The binder covers a patch of a DUF4189 domain-containing protein where strands and loops present aromatic and small polar side chains. Lysines and arginines border the patch, several of them on a neighboring helix, giving it a positively charged rim.

The target sequence is: MELTKGFSKTALASAALALGFGFGAVPAQARDVCGWYAIAFCSKGSGPAYDFADRGWGQVIKTNAYRGFQRGFFCVVSGPQSQASAKRDARLARQNGVSRSAYVKRACTDESNVGD

The starting design is a 71-residue helical minibinder: RFRFDLSEEELYNILKRFFGDGDGAYNFAHALANYDDDDDEDLYRYLKSELKDLYKKNPELKDLYHYFFDD

Predicted structure:
Amino acid sequence: MELTKGFSKTALASAALALGFGFGAVPAQARDVCGWYAIAFCSKGSGPAYDFADRGWGQVIKTNAYRGFQRGFFCVVSGPQSQASAKRDARLARQNGVSRSAYVKRACTDESNVGD
Amino acid sequence: RFRFDLSEEELYNILKRFFGDGDGAYNFAHALANYDDDDDEDLYRYLKSELKDLYKKNPELKDLYHYFFDD
């Protein structure tokens, strides 16, 4: 019942597709790692994010290095992983009192930013 | 053009003016933008309650509230 969405198609598309890659010759291919992230907390300052992560849920990322995040933040996340696995982590964060708004999104980054 | 595109960033920019701090606005706006039909009821109820509280204090958010929570 509460699932009536007037805008589902609006979330889809347009922005991701249109920009084709410029033809700049990029001889060395950075290896993008894409996957789903559960996000529990974001802040503009790094201090609050690291303090949050000290609880043991997730790790701090700088959003400037991740395509799919709004720039200028530090976020405490779990990922990259499958969508289902990220949704489970976000659900556990909400149920265990880590974050009431924990959610998931897909993002991509250079492989050097992914610890495992 | 024909329709109002409500990206995560646009939603954050709309909402940050009604929050006391931008980190709260970021967290809320991005959770709201990424919520889907398969998410748990606890997330739905939290997002609805928070946006309703904002709308009660800021009547200009009426259309945004009803866009997400058509009740």

The binder's second helix lies across target Cys42, Gln70, Phe73 and Tyr103. Its first helix reaches target Gln70 and Lys105, while an acidic loop and the third helix face target Lys87, Arg91, Arg94 and Arg100. All structures and binding outcomes here come from computation, not from measurement. Each variant is made from the best design so far, called the parent sequence, and compared with it.

Y26F+A29G registers a rise in predicted affinity and becomes the parent sequence. Binder Phe26, in the second helix, rests against target Cys42, Gln70 and Phe73 just as the tyrosine did, while position 29 has no lasting target contact as alanine or glycine. Shedding a hydroxyl may suit this partly nonpolar spot, but either replacement could be responsible.

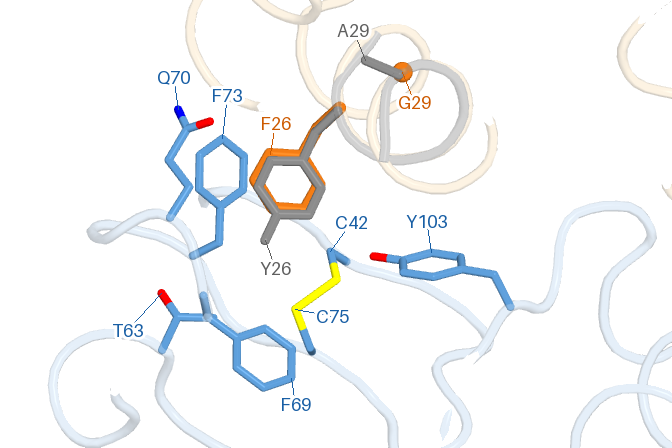
Y26F+A29G near target Cys42, Gln70 and Phe73, with old side chains in gray, new ones in orange and target residues in blue. The close-ups each come from a single predicted structure, whose polar contacts are dashed; the discussion ignores those that don't recur across predictions.

With E8K+Y67L, the predicted interaction suffers badly. Binder Glu8, in the first helix, forms a salt bridge with target Lys105 in the parent, whereas Tyr67, in the fourth, makes no steady contact. The variant cannot be placed reliably on the target. Repulsion between the two lysines is a plausible cause, though the other replacement may contribute.

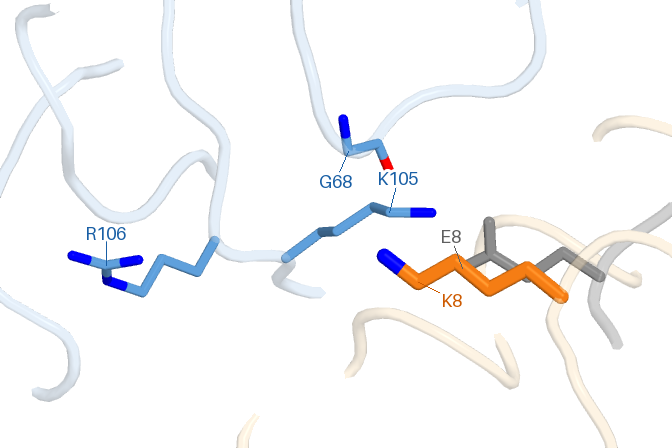
E8K laid onto the parent's pose, beside target Gly68, Lys105 and Arg106.

Compared with the parent sequence, E8K+F26Y ranks far lower for predicted binding. It restores the hydroxyl to the ring facing target Cys42, Gln70 and Phe73, and again no trustworthy pose emerges. Since the starting design docks with Tyr26, suspicion falls mainly on the charge reversal at binder position 8.

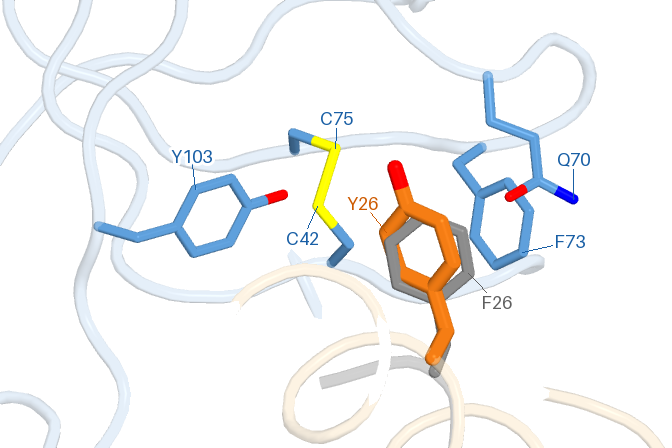
F26Y among target Cys42, Gln70, Phe73 and Tyr103.

Predicted affinity is sharply down for A31K+Y44F. Binder Ala31, in the second helix, fits against target Ser101 and Tyr103, while binder Tyr44 has no regular partner on the target. The variant's placement is uncertain. A long, charged lysine may not fit where a methyl group sits, although the two replacements are not tested separately.

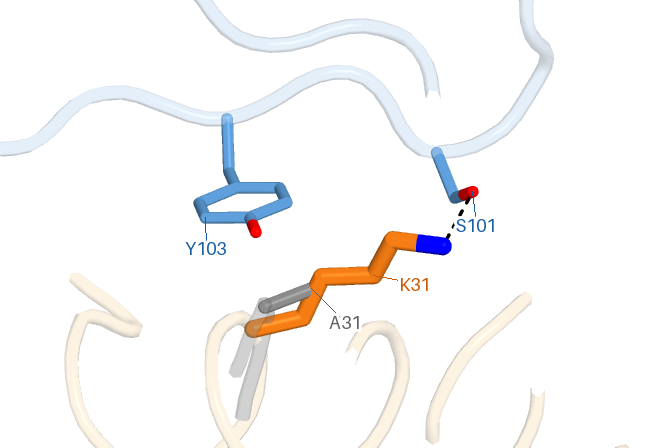
A31K next to target Ser101 and Tyr103.

The modelled interaction suffers heavily with E8Y+Y44M, which yields no dependable binding arrangement. Tyrosine cannot supply the negative charge that binder Glu8 offers target Lys105, and that may explain the loss. Replacing binder Tyr44 could also disturb the third helix without touching the target.

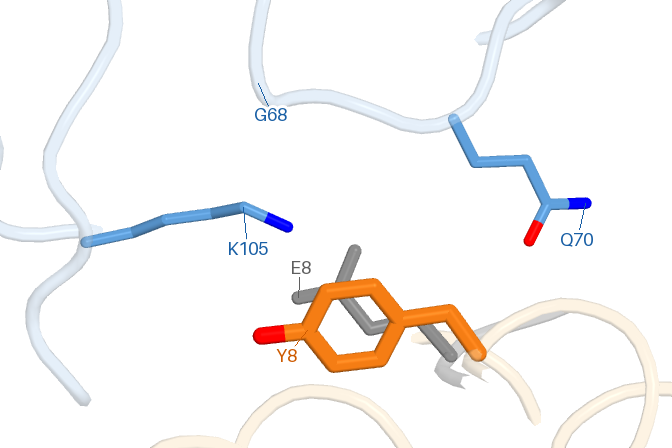
E8Y superimposed on the parent's pose, with target Gly68, Gln70 and Lys105.

Set against the parent sequence, D37E+L43M ranks about equally for predicted binding and is not kept. Binder loop position 37 stays out of steady contact. In the third helix, Met43 retains leucine's contacts with target Arg94 and Ser101 and adds Ala102 and Tyr103. The binder shifts, and among other changes its Glu8 trades the Lys105 bridge for a hydrogen bond to target Gln70, while its Tyr12 leaves target Phe73. Gains and losses may cancel.

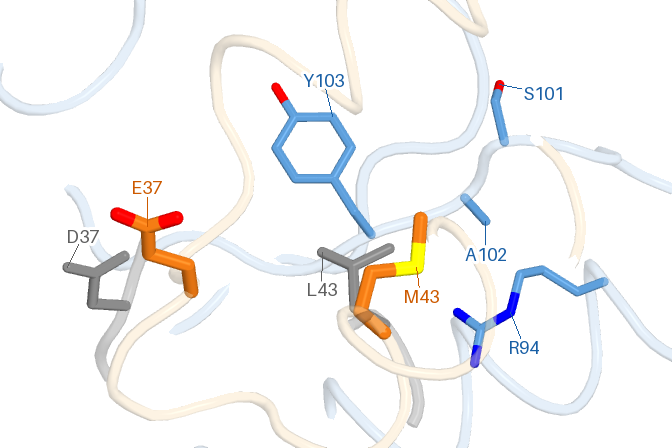
D37E+L43M with the parent laid onto the new pose, showing target Arg94, Ser101, Ala102 and Tyr103.

N34E registers a drop in predicted affinity. Binder Asn34, in the second helix, lies against target Tyr103, and glutamate keeps that contact while adding a salt bridge to target Lys105. Elsewhere, however, binder Asp42 loses its bridge to target Arg94, so the new charge pair may come at the expense of an existing one.

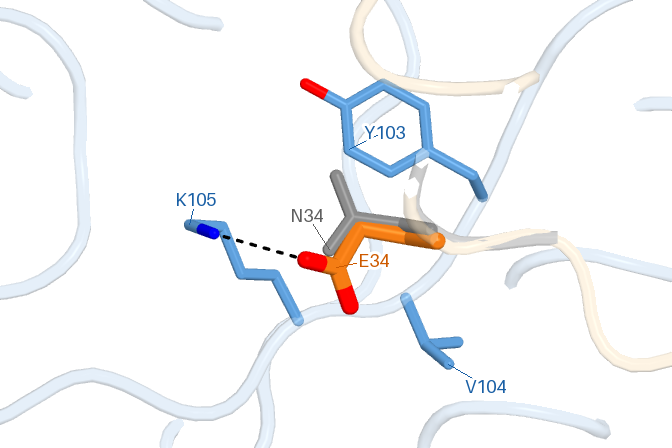
N34E alongside target Tyr103, Val104 and Lys105.

The predicted interaction benefits from H30N, which is carried forward. Binder His30, in the second helix, hydrogen bonds to target Gln70 and leans on target Tyr103. Asparagine keeps only the Tyr103 contact. A smaller side chain may settle more comfortably here, but the contacts alone do not explain the gain.

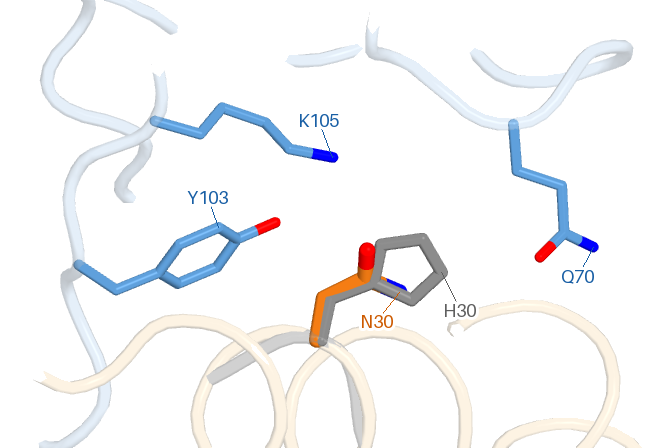
H30N with target Gln70, Tyr103 and Lys105.

Tried against this new parent sequence, N34E ranks far lower for predicted binding. Binder Asn34 touches target Tyr103 and Lys105, and glutamate again bridges to the lysine. The pose moves, and binder Asn30 gains a hydrogen bond to Tyr103. These added contacts do not account for the decline. Perhaps another acid near the lysine already paired with binder Glu8 costs more than it returns.

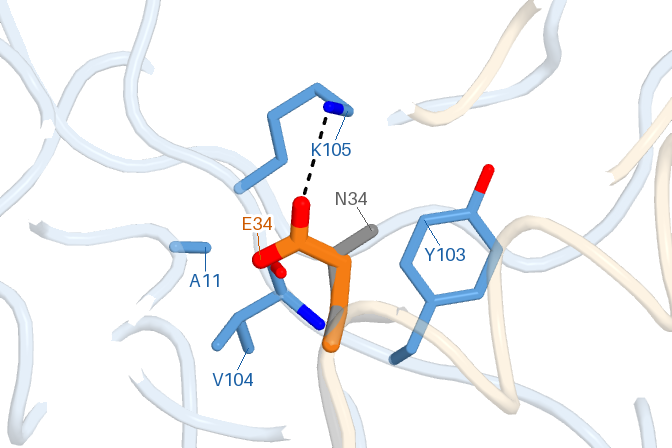
N34E with the parent laid onto the new pose, near target Tyr103, Val104 and Lys105.

Computed affinity falls steeply for N27P+L43R, leaving no credible pose. In the parent, binder Asn27 touches target Phe41 and hydrogen bonds to the backbone of Cys42, while binder Leu43 meets target Arg94, Ser101 and Tyr103. Either replacement could be harmful: proline removes the side-chain amide and tends to break helices, and arginine brings positive charge close to Arg94.

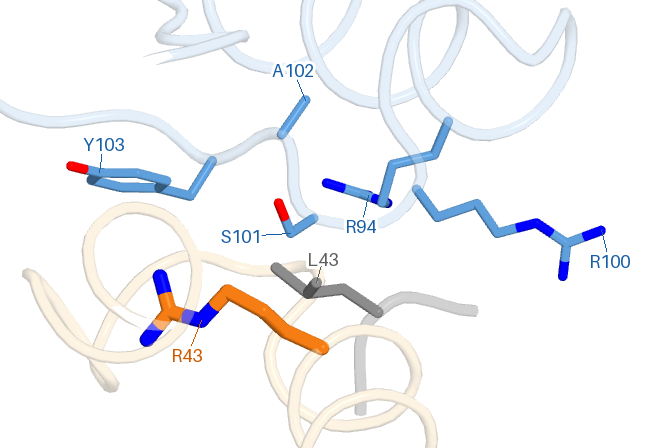
L43R amid target Arg94, Arg100, Ser101 and Tyr103.

The predicted interaction suffers greatly with D40Q. Binder Asp40, in the acidic loop, forms a salt bridge with target Arg94, but neutral glutamine finds no lasting partner. The binder also shifts, and its Asp23 loses a hydrogen bond to the backbone of target Lys44. This single replacement suggests that the loop's charge helps position the wider interface.

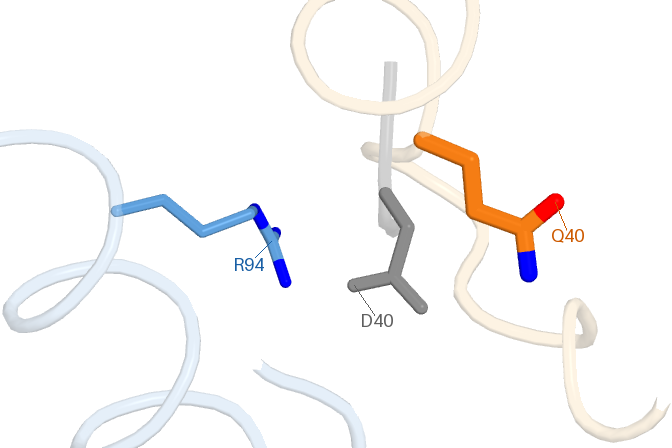
D40Q opposite target Arg94.

Relative to the parent sequence, E8D ranks lower for predicted binding. Both acids form the salt bridge to target Lys105, so charge alone does not explain the difference. Glutamate is one methylene longer and may let the binder's first helix reach the lysine with better geometry.

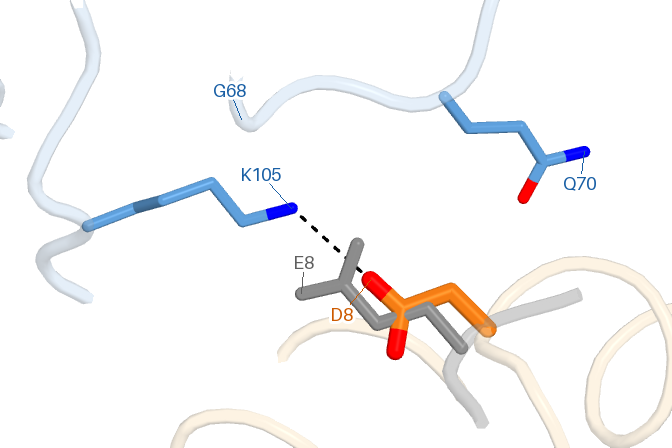
E8D beside target Gly68, Gln70 and Lys105.

Predicted affinity is essentially flat for R1K+Y46L, so the parent sequence stays. Binder position 1 has no steady contact either way. In the third helix, Leu46 covers target Arg100 and Ser101 as tyrosine does. Binder Glu50 gains a bridge to Arg100, while binder Ala31 loses touch with Ser101. The aromatic ring appears dispensable in this combination.

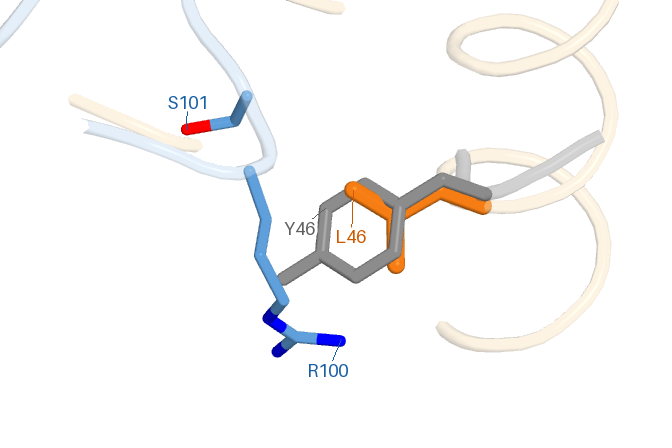
Y46L against target Arg100 and Ser101.

With Y12H, the modelled interaction suffers severely. Binder Tyr12, in the first helix, rests on target Phe73, and the histidine variant has no well-defined position on the target. The smaller, more polar ring probably makes a poor substitute in this aromatic contact.

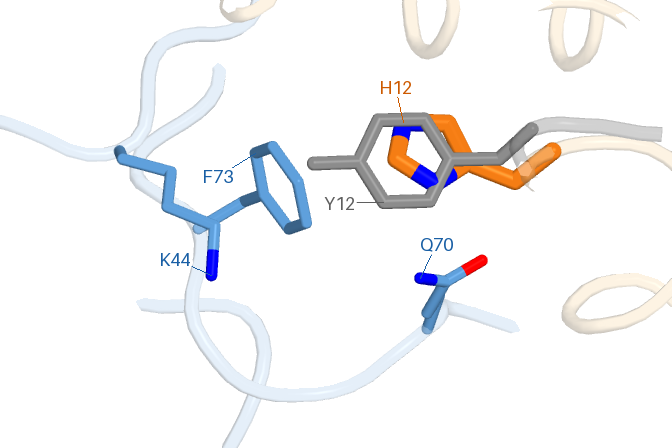
Y12H laid onto the parent's pose, near target Lys44, Gln70 and Phe73.

Next to the parent sequence, E8V+Y46M ranks much lower for predicted binding. Binder Val8 only grazes target Gln70 and Lys105, and the salt bridge is gone. Binder Met46 keeps the contacts with target Arg100 and Ser101, and binder Glu50 again pairs with Arg100. Given the earlier tolerance of Leu46, the short, uncharged valine is the likelier cause.

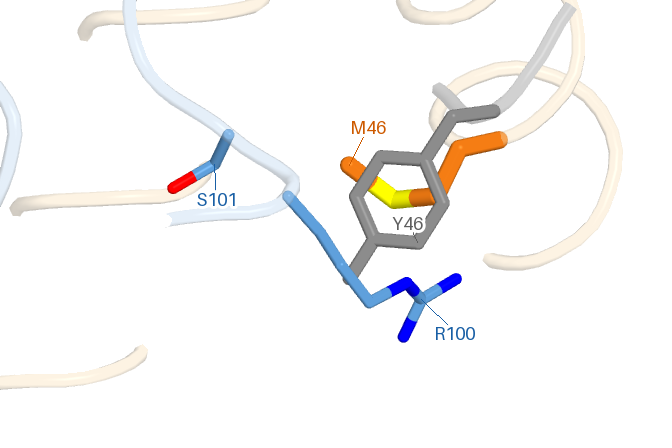
Y46M next to target Arg100 and Ser101.

R1L leaves expected affinity about level and is not adopted. Neither arginine nor leucine at the binder's N-terminus makes sustained contact with the target, which fits the indifference to such different chemistry.

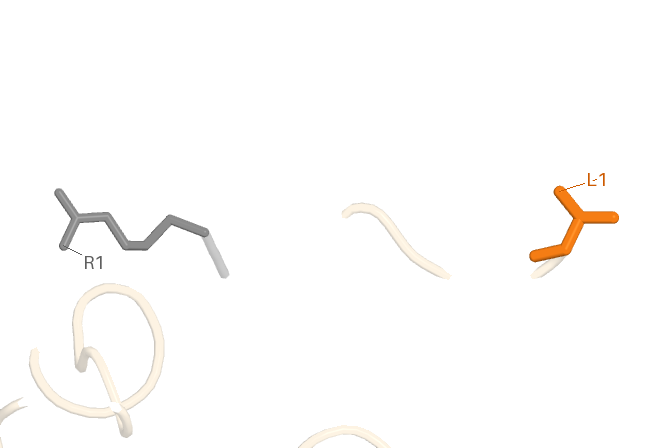
R1L with the parent laid onto the new pose and no target residue close enough to draw.

The predicted interaction benefits from G22E+D37S, and both replacements are kept. Binder Gly22, in the second helix, has no steady contact, whereas Glu22 forms a salt bridge with target Lys44. Its neighbor Asp23 also gains a hydrogen bond to target Ser43. Binder position 37 remains without a partner, so the new bridge is the more visible explanation, though a contribution from serine cannot be excluded.

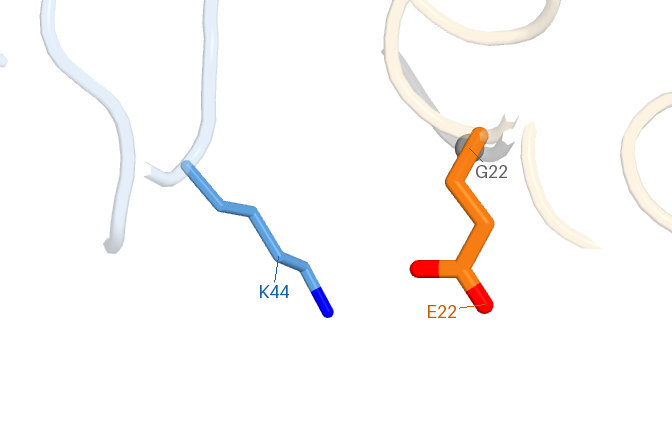
G22E facing target Lys44.

That variant is the best design overall. It carries G22E+Y26F+A29G+H30N+D37S, has a confidently modelled interface and ranks far above the starting design for predicted binding.

Its sequence is: RFRFDLSEEELYNILKRFFGDEDGAFNFGNALANYDSDDDEDLYRYLKSELKDLYKKNPELKDLYHYFFDD

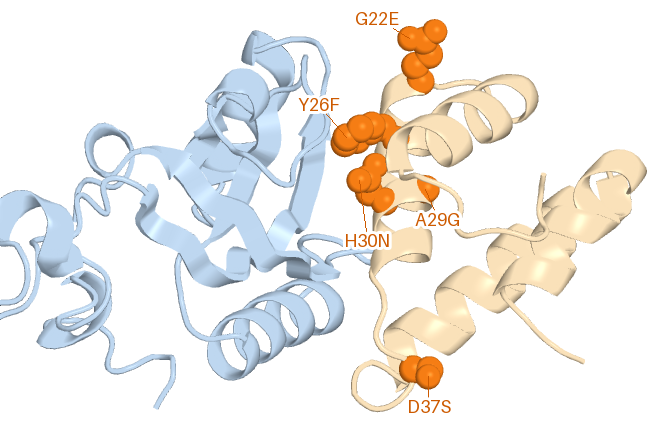
The final complex, with the target in pale blue, the binder in pale orange and side chains that differ from the start as orange spheres.

For this target, the predictions favor a closely fitting center surrounded by well-placed acids. In the center, binder Tyr12 and Phe26 set aromatic rings against target Phe73, while binder Asp23 and Asn27 hydrogen bond to the target backbone at Lys44 and Cys42. Compact, neutral side chains at binder positions 30, 31 and 34 line target Tyr103. Binder positions 43 and 46 supply nonpolar bulk near target Ser101 and seem more forgiving, with Met43 and Leu46 each tolerated in a paired replacement.

Around the rim, the favored design pairs binder Glu8 with target Lys105, binder Glu22 with target Lys44, binder Asp36 and Asp39 with target Lys87, and binder Asp40 and Asp42 with target Arg94. On the binder, the predictions argue against shortening Glu8, neutralizing Asp40 or putting histidine at position 12. Less directly, paired replacements warn against a neutral or positive residue at 8, proline at 27 and long positive side chains at 31 or 43. Negative charge also needs the right location: glutamate at binder position 34 makes a salt bridge, yet lowers predicted binding in both parent sequences where it is tried.